Interviewer: This site on an antibiotic biosynthesis monooxygenase from Geodermatophilaceae poses an awkward chemical problem. Several arginines sit close to glutamates, so a charge that suits one neighbour can offend the next, and beside them lies a small nonpolar patch. How does an antibody satisfy both? Here are the sequences, numbered sequentially along each chain.
Target: PTATPTATPTATPTATPTAAAEPVTVTAARVVRPERRGAFERWAEEILAVAAAFPGNLGATLLHPGEGSSEYHLVYRFADEASLAAWEASPQRRSALEQLRGMVDEERFVRVAGLDSFSPVRRSRARAGG
Starting antibody, heavy then light chain: VH: DVQLQESGPSLVKPSQTLSLTCSVTGDIVALGEWSWIRKFPGNRLEYMGYVRAEAEIYYNPSLKSRISITRDTSKNQYYLDLNSVTTEDTATYYCANDPLRYWGQGTLVTVSA VL: DIVLTQSPATLSVTPGNSVSLSCRASQSVDMVLHWYQQKSHESPRLLIKYAFKRDSGIPSRFRGRGRGTRFRLSINSVETEDFGMYFCQQSVEKPKTFGGGTKLEIK

The two are predicted to dock like this:
Amino acid sequence: PTATPTATPTATPTATPTAAAEPVTVTAARVVRPERRGAFERWAEEILAVAAAFPGNLGATLLHPGEGSSEYHLVYRFADEASLAAWEASPQRRSALEQLRGMVDEERFVRVAGLDSFSPVRRSRARAGG
Amino acid sequence: DVQLQESGPSLVKPSQTLSLTCSVTGDIVALGEWSWIRKFPGNRLEYMGYVRAEAEIYYNPSLKSRISITRDTSKNQYYLDLNSVTTEDTATYYCANDPLRYWGQGTLVTVSA
Amino acid sequence: DIVLTQSPATLSVTPGNSVSLSCRASQSVDMVLHWYQQKSHESPRLLIKYAFKRDSGIPSRFRGRGRGTRFRLSINSVETEDFGMYFCQQSVEKPKTFGGGTKLEIK
Repeated sequence: PTATPTATPTATPTATPTAAAEPVTVTAARVVRPERRGAFERWAEEILAVAAAFPGNLGATLLHPGEGSSEYHLVYRFADEASLAAWEASPQRRSALEQLRGMVDEERFVRVAGLDSFSPVRRSRARAGG
Repeated sequence: DVQLQESGPSLVKPSQTLSLTCSVTGDIVALGEWSWIRKFPGNRLEYMGYVRAEAEIYYNPSLKSRISITRDTSKNQYYLDLNSVTTEDTATYYCANDPLRYWGQGTLVTVSA
Repeated sequence: DIVLTQSPATLSVTPGNSVSLSCRASQSVDMVLHWYQQKSHESPRLLIKYAFKRDSGIPSRFRGRGRGTRFRLSINSVETEDFGMYFCQQSVEKPKTFGGGTKLEIK
């Protein structure tokens, strides 16, 4: 099924129960220096395997740049906000991120809640791009 | 593929400075993280430090002010200087990258009077 | 510094048998524990990253597991080319540190 990202409302009071059981997706876009693409792809394979083994991970993949782009997208899906937060605080993620120094020119992060799993796109869709 | 090769003297006298060069092919020293590691007699390995992109440097506190790691990006080389050596610095010295996936062959340096 | 203690110091095995090597950390390294092999007169060779992830080209007979402070490297059906030293290494905090090694030798 095709899923539409949903912005999670920010709860103002911290004492209120949250929708912590809803799946959360994070996308990390990274513009990779051309000379470091091989190293970046090896790095991505490793961190995605580590993320996929992390409690609460529901999926992790790398989207490669389209023609004329150097922008990669790492897409992670977690069972809830708590498991995502645990991943983001994890020593293995921190250790992996230290290796990125010198590989990327810029990065952007987007977090959404309530996203269902992506279905394979029918083969006529536009290619994954930067 | 990435290749690293250590070069320098195999014998250094106590109190002198040990100076080694790592020559790199297949990758760019200006980018990435470039490390020095040594292996003592008896198989104990010690991580010494690195230089990486943006000229960031890290030194193992056990080596403190004795160690210097520098680079020359025009020659695609990086260097280890270890000051005031003693016989306890006798070891095989390795350069490494990614960060510890590609290793040079290692060079044995003996510190002896 | 995080101390990594490997046991046994020496492990004698007949080719074809399976073995398990231990690495214990003085404090949690979570899964940021890597394994290297070093044969005589060779450089260290990365085997396993992040406790379980085999590096490219490493035979499937090598398997890693563990989390926190206790880790194991298993070698199913040891081959003659597997004899040598094995080291664990943590990267959870600086300085990176190595275990003292386990020598795998022919029985």

Designer: I use H: and L: for the antibody's chains; residues without a prefix belong to the target. Whether a substitution strengthens, weakens or preserves binding is a computed judgement, as are the structures, and nothing here is measured. In the starting model, the heavy chain faces the charges: H:D27 pairs with R36, H:E56 with R101, H:D98 with R42 and H:R101 with E46. The light chain covers the nonpolar patch, with L:V32 on P91 and L:Y50 and L:F52 on V50.

Interviewer: The first candidate combines H:E56D in CDR-H2 with L:V92A in CDR-L3. Both shorten a side chain. What happens?

Designer: It is predicted to bind far worse, so the parent sequence stays. H:E56 forms a salt bridge with R101, and L:V92 rests against P91. The candidate has no reliable modelled pose, so its new contacts can't be read. Perhaps the smaller side chains reach their partners less well, but the pair doesn't show which change matters.

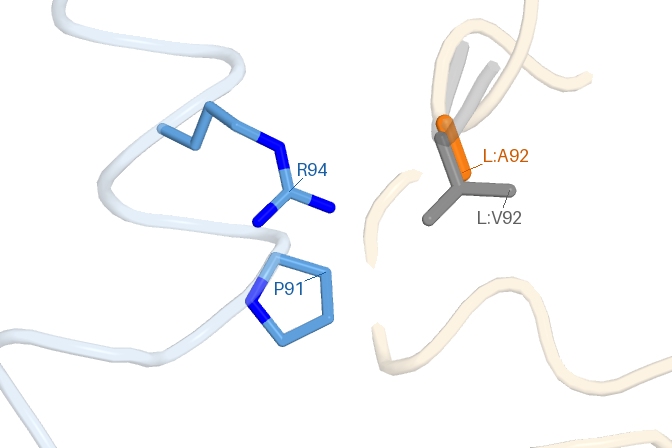
L:V92A near target residues P91 and R94, with the old side chain gray, the new one orange and the target blue, the variant being laid onto the earlier design's pose. In every panel, a dashed line is a polar contact in that particular model; the discussion ignores those that don't recur across predictions.

Interviewer: Next, H:R52Q in CDR-H2 comes with L:F52H in CDR-L2. One removes a charge; the other swaps a phenyl ring for a more polar one.

Designer: This candidate is also predicted to bind far worse, and the parent sequence is kept. H:R52 pairs with E98 but sits near R101, a like charge. L:F52 lies against V50 and A53. No dependable pose emerges for the replacements. Losing the charge pair and putting a polar ring on a nonpolar patch could both hurt, though their shares can't be separated.

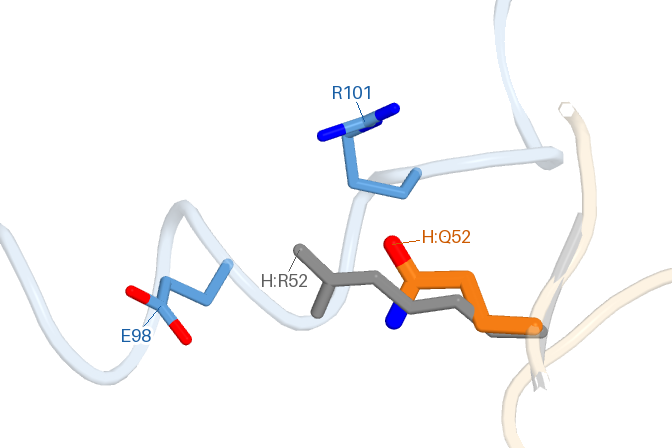
H:R52Q near target residues E98 and R101, with the variant laid onto the earlier design's pose.

Interviewer: Now H:A30R in CDR-H1 and H:E54D in CDR-H2. One adds a positive charge; the other keeps a negative charge on a shorter side chain.

Designer: The pair is predicted to bind better and becomes the new parent sequence. H:A30 has no steady contact with the target, whereas H:R30 forms a salt bridge with E35. H:E54 only brushes R33, while H:D54 pairs with R101. The likely reason is that each new contact matches opposite charges, but the two substitutions are only tested together.

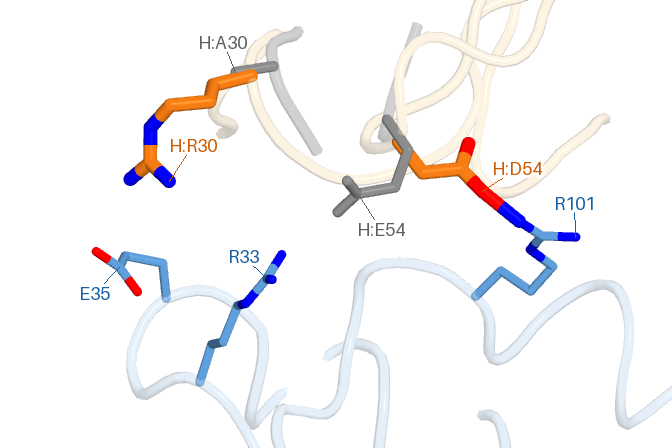
H:E54D and H:A30R near target residues R33, E35 and R101.

Interviewer: What about H:G32Y in CDR-H1 with L:D30E in CDR-L1?

Designer: That candidate is predicted to bind worse, so the parent sequence is unchanged. H:G32 makes only slight contact around R36, R101 and G102; H:Y32 lies against R101. L:D30 touches P91, and L:E30 reaches Q92 as well. Yet nearby contacts disappear: H:D27 with R36, H:I28 with E35, and H:L31 with R33. Tyrosine's bulk may disturb this loop, though L:D30E changes at the same time.

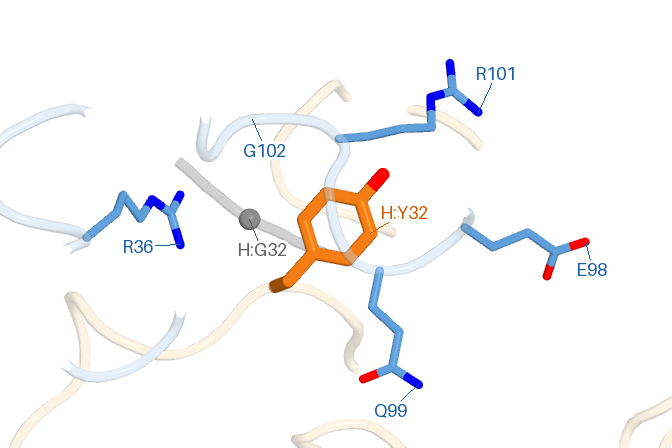
H:G32Y near target residues R36, E98, Q99, R101 and G102.

Interviewer: Then two light-chain substitutions: L:V32Y in CDR-L1 and L:K49N in the framework.

Designer: Binding is predicted to be far worse, and the parent sequence holds. L:V32 packs against P91, Q92 and S95. L:K49 forms a salt bridge with E46 and a hydrogen bond with Q99. The model doesn't place the new side chains reliably. Asparagine has no charge to offer E46, which is a plausible cost; tyrosine's larger size may be another.

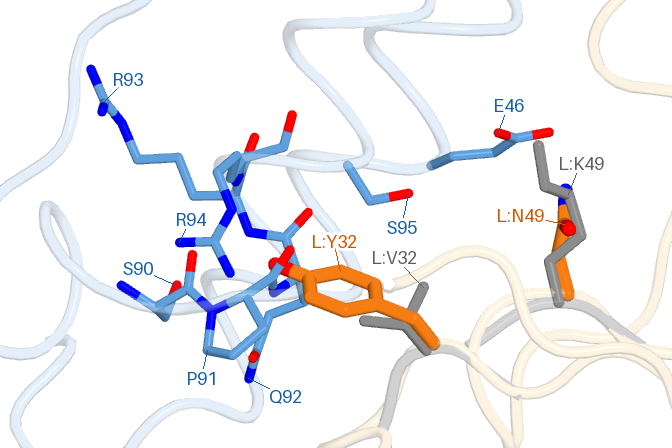
L:V32Y and L:K49N near target residues E46, S90, P91, Q92, R93, R94 and S95, with the variant laid onto the earlier design's pose.

Interviewer: H:L31V in CDR-H1 now joins H:Y102G in CDR-H3. Both remove bulk.

Designer: The prediction is far worse binding, so neither is carried forward. H:L31 covers R33, E35 and R36, but H:V31 keeps only R36. H:Y102 rests on R42, and H:G102 has no steady contact. The salt bridges from H:D98 to R42 and from H:R101 to E46 vanish too, as does the contact of H:P99 with Q99; H:D98 touches Q99 instead. Lost side-chain surface probably contributes, without singling out either position.

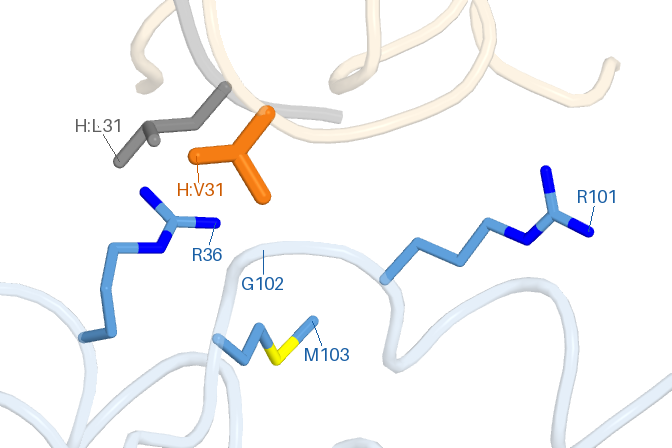
H:L31V near target residues R36, R101, G102 and M103, with the old binder laid onto the new pose.

Interviewer: How does H:I28P in CDR-H1 fare alongside L:Y50E in CDR-L2?

Designer: It is predicted to bind far worse, leaving the parent sequence in place. H:I28 packs against E35. L:Y50 covers V50 and Q92 and hydrogen-bonds with Q99. The candidate's pose is too uncertain to show what replaces them. A charged glutamate seems a poor substitute for an aromatic ring beside V50, but H:I28P may matter as well.

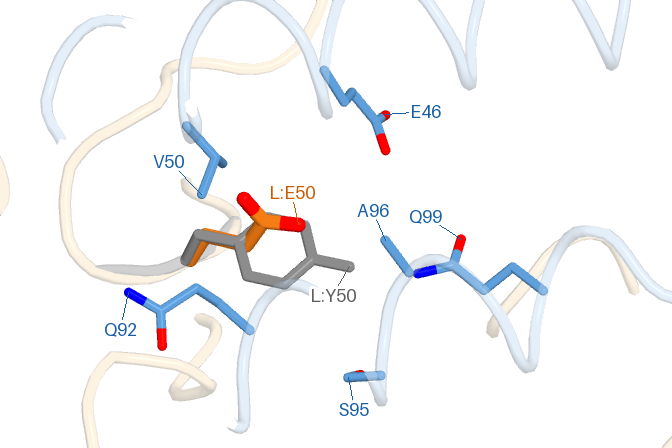
L:Y50E near target residues E46, V50, Q92, S95, A96 and Q99, with the variant laid onto the earlier design's pose.

Interviewer: The next candidate reverses a charge with H:R52D in CDR-H2 and removes one with L:K53L in CDR-L2.

Designer: It is predicted to bind better, and both substitutions enter the parent sequence. H:R52 pairs with E98 while crowding R101; H:D52 pairs with R101 instead. L:K53 has a salt bridge with E45 and touches A49, whereas L:L53 packs against A49 and E46. There are losses: H:D54 and H:E56 no longer pair with R101, and L:F52 leaves V50. Replacing a like charge near R101 with an opposite one is a reasonable explanation, but L:K53L may share the credit.

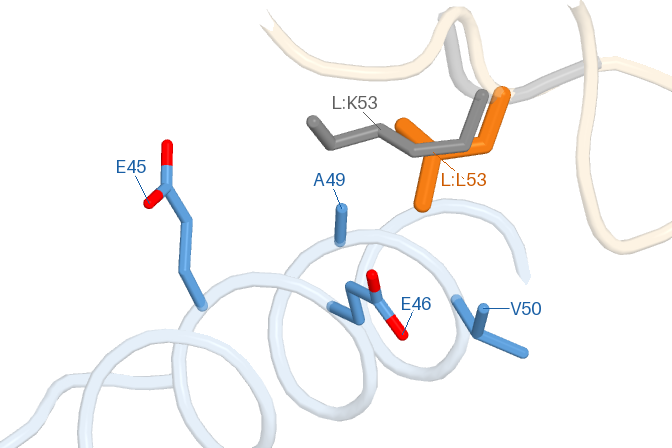
L:K53L near target residues E45, E46, A49 and V50.

Interviewer: H:E56D returns, this time with L:V29I in CDR-L1.

Designer: This candidate is predicted to bind about equally well, so the parent sequence stays. In the current model neither position has a steady target contact, before or after substitution. That fits the small effect. Elsewhere, L:S91 gains a hydrogen bond with S95, while H:Y102 loses one with R42 and L:V32 moves off S95.

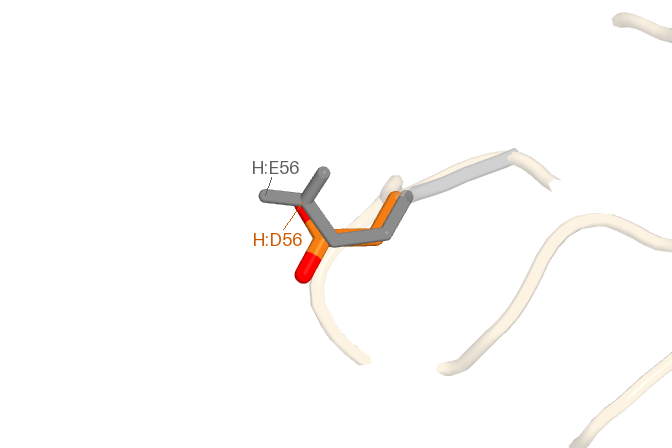
H:E56D, with no target residue close enough to be drawn.

Interviewer: And H:D98Q in CDR-H3 with L:M31Y in CDR-L1?

Designer: Far worse binding is predicted, and the parent sequence remains. H:D98 forms a salt bridge with R42; H:Q98 packs against Q99 instead. L:31 only grazes Q92 either way. Around them, H:R101 loses its salt bridge with E46, and H:Y102 loses its contacts with R42. Neutral glutamine can't replace the charge pair with R42, which may explain part of the drop.

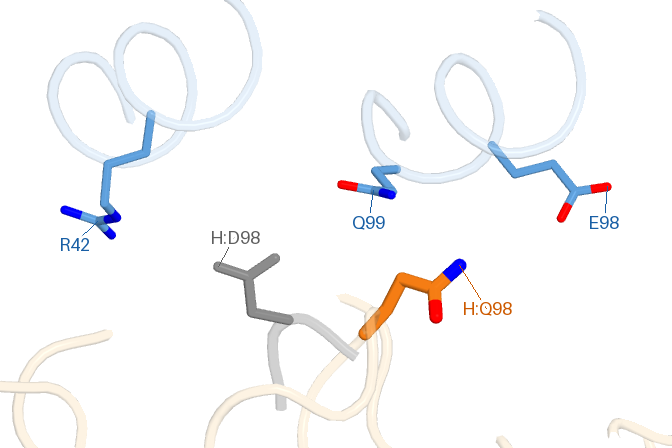
H:D98Q near target residues R42, E98 and Q99.

Interviewer: H:R101L in CDR-H3 is paired with L:Y50K in CDR-L2. What does the model say?

Designer: The candidate is predicted to bind far worse, so the parent sequence doesn't change. H:R101 pairs with E46 despite having the like-charged R42 nearby. L:Y50 still covers V50 and Q92 and bonds with Q99. The replacements have no trustworthy pose. Leucine can't supply the charge that E46 attracts, and lysine lacks tyrosine's ring; either could be costly.

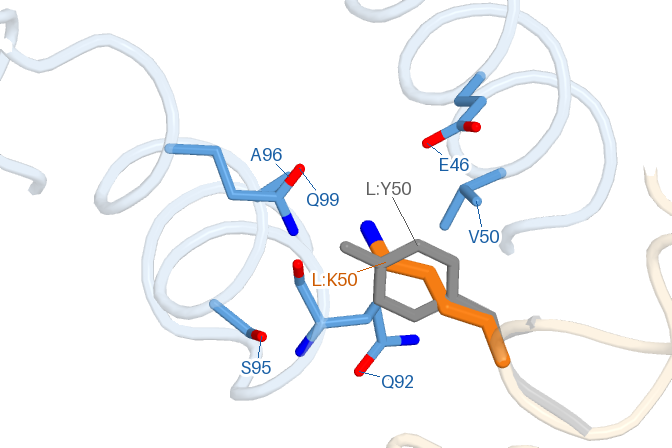
L:Y50K near target residues E46, V50, Q92, S95, A96 and Q99, with the variant laid onto the earlier design's pose.

Interviewer: L:Y50H keeps a ring at that position. It comes with L:F52E, also in CDR-L2.

Designer: Even so, binding is predicted to be far worse, and the parent sequence is retained. L:Y50 has the same contacts as before, and L:F52 packs against A53. Neither new side chain can be placed with confidence. Glutamate's charge suits nonpolar A53 poorly, while histidine is smaller and more polar than tyrosine. The pair can't tell us which matters more.

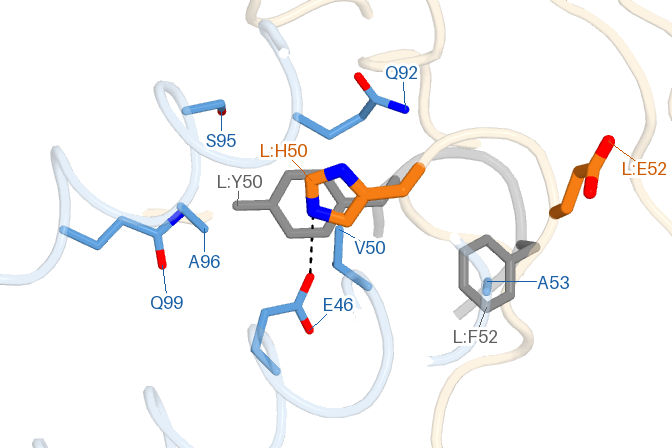
L:Y50H and L:F52E near target residues E46, V50, A53, Q92, S95, A96 and Q99.

Interviewer: Position H:98 changes again, now as H:D98L, together with H:G32A in CDR-H1.

Designer: This one is predicted to bind better and becomes the parent sequence. H:D98 gives up its salt bridge with R42, and H:L98 packs against E98 and Q99. H:A32 makes only slight contact with R36 and R101, much as glycine does with R36. H:D54 regains its salt bridge with R101, and H:D52 packs there too. H:Y102 leaves R42, L:V32 leaves S95 and L:Y50 loses its bond with Q99. Leucine's nonpolar surface may compensate for the lost charge pair, though H:G32A could also help.

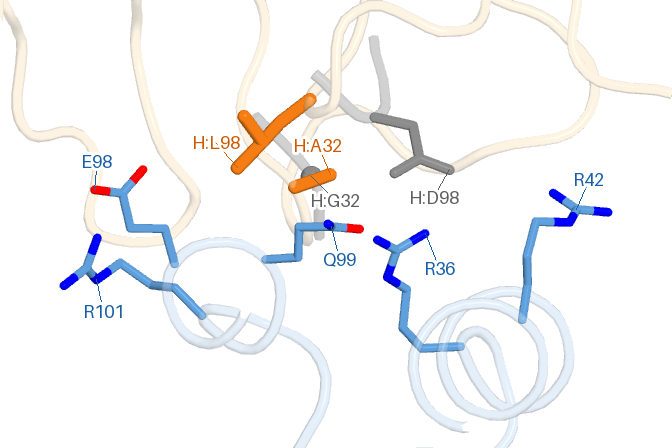
H:D98L and H:G32A near target residues R36, R42, E98, Q99 and R101.

Interviewer: Now H:P99S in CDR-H3 and, once more, L:V92A in CDR-L3.

Designer: The pair is predicted to bind worse, so the parent sequence stands. H:S99 still touches Q99, as proline does. L:V92 lightly contacts P91 and R94; L:A92 hydrogen-bonds with R94 through its backbone. L:Y50 also regains its bond with Q99. However, H:L98 loses E98 and Q99, and H:D54 no longer packs on R101. Those losses fit the decline, but they don't reveal which substitution causes it.

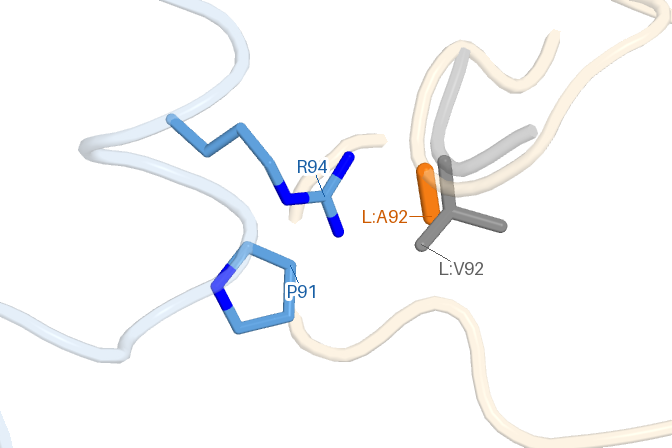
L:V92A near target residues P91 and R94.

Interviewer: What if H:A32G restores the glycine while H:D52F puts an aromatic ring in CDR-H2?

Designer: Worse binding is predicted, and the parent sequence is kept. H:D52 both packs against R101 and forms a salt bridge with it; H:F52 only packs. H:G32 still grazes R36. H:D54 and H:A53 lose R101, although H:E33 and H:E56 form new salt bridges there and L:V32 regains S95. Phenylalanine's lack of charge is a likely drawback beside arginine, with some doubt because H:A32G comes along.

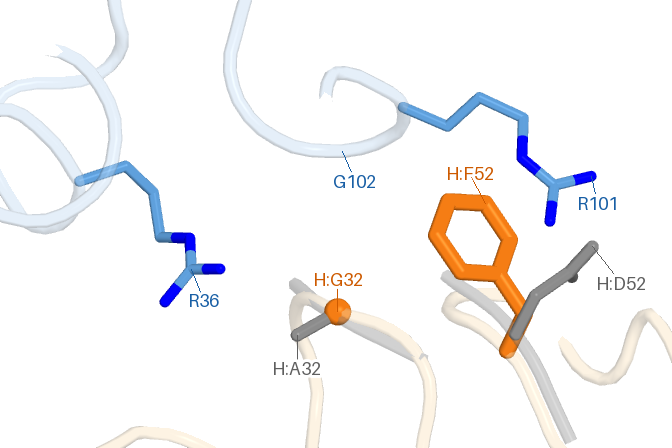
H:D52F and H:A32G near target residues R36, R101 and G102.

Interviewer: Finally, L:V32K in CDR-L1 and L:F52Y in CDR-L2?

Designer: That candidate is predicted to bind far worse, so the parent sequence remains. L:V32 packs against P91 and Q92, and L:F52 against A53. No dependable pose shows the new contacts. Lysine puts a charge where valine makes a nonpolar contact with P91, which may be the larger problem, but L:F52Y isn't tested alone.

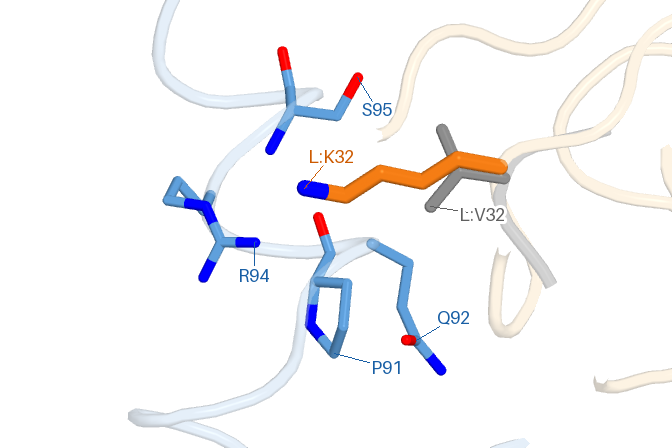
L:V32K near target residues P91, Q92, R94 and S95, with the variant laid onto the earlier design's pose.

Interviewer: Which sequence is best overall, then?

Designer: The parent sequence from the H:G32A and H:D98L candidate. It is predicted to bind far better than the start and carries H:A30R, H:G32A, H:R52D, H:E54D, H:D98L and L:K53L. One early contact doesn't last: H:R30 now sits near like-charged R33 rather than pairing with E35.
Final antibody, heavy then light chain: VH: DVQLQESGPSLVKPSQTLSLTCSVTGDIVRLAEWSWIRKFPGNRLEYMGYVDADAEIYYNPSLKSRISITRDTSKNQYYLDLNSVTTEDTATYYCANLPLRYWGQGTLVTVSA VL: DIVLTQSPATLSVTPGNSVSLSCRASQSVDMVLHWYQQKSHESPRLLIKYAFLRDSGIPSRFRGRGRGTRFRLSINSVETEDFGMYFCQQSVEKPKTFGGGTKLEIK

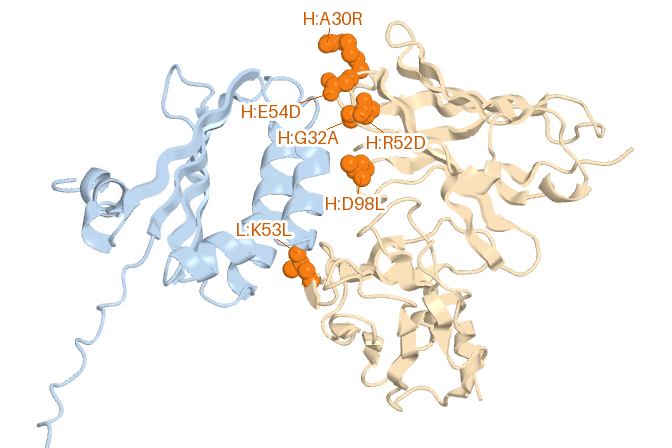
The whole final complex, with the target pale blue, the binder pale orange and the side chains that differ from the start shown as orange spheres.

Interviewer: What does this target want from a binder?

Designer: The predictions favor negative charge facing R101, with aspartates at H:52 and H:54, and H:D27 kept against R36. They favor keeping positive charge opposite E46, from H:R101 and L:K49. At H:98, leucine looks better than glutamine, though each arrives with a partner. H:L31 appears useful across R33, E35 and R36, and H:32 seems to favor a small residue over tyrosine.

On the light chain, the predictions favor valine at L:32 against P91, tyrosine at L:50 over V50 and Q92, phenylalanine at L:52 beside A53, and leucine at L:53 near A49. Avoid charged replacements at L:32, L:50 and L:52; every candidate containing one is predicted to bind far worse. Because all these substitutions are tested in pairs, each position's own contribution remains uncertain.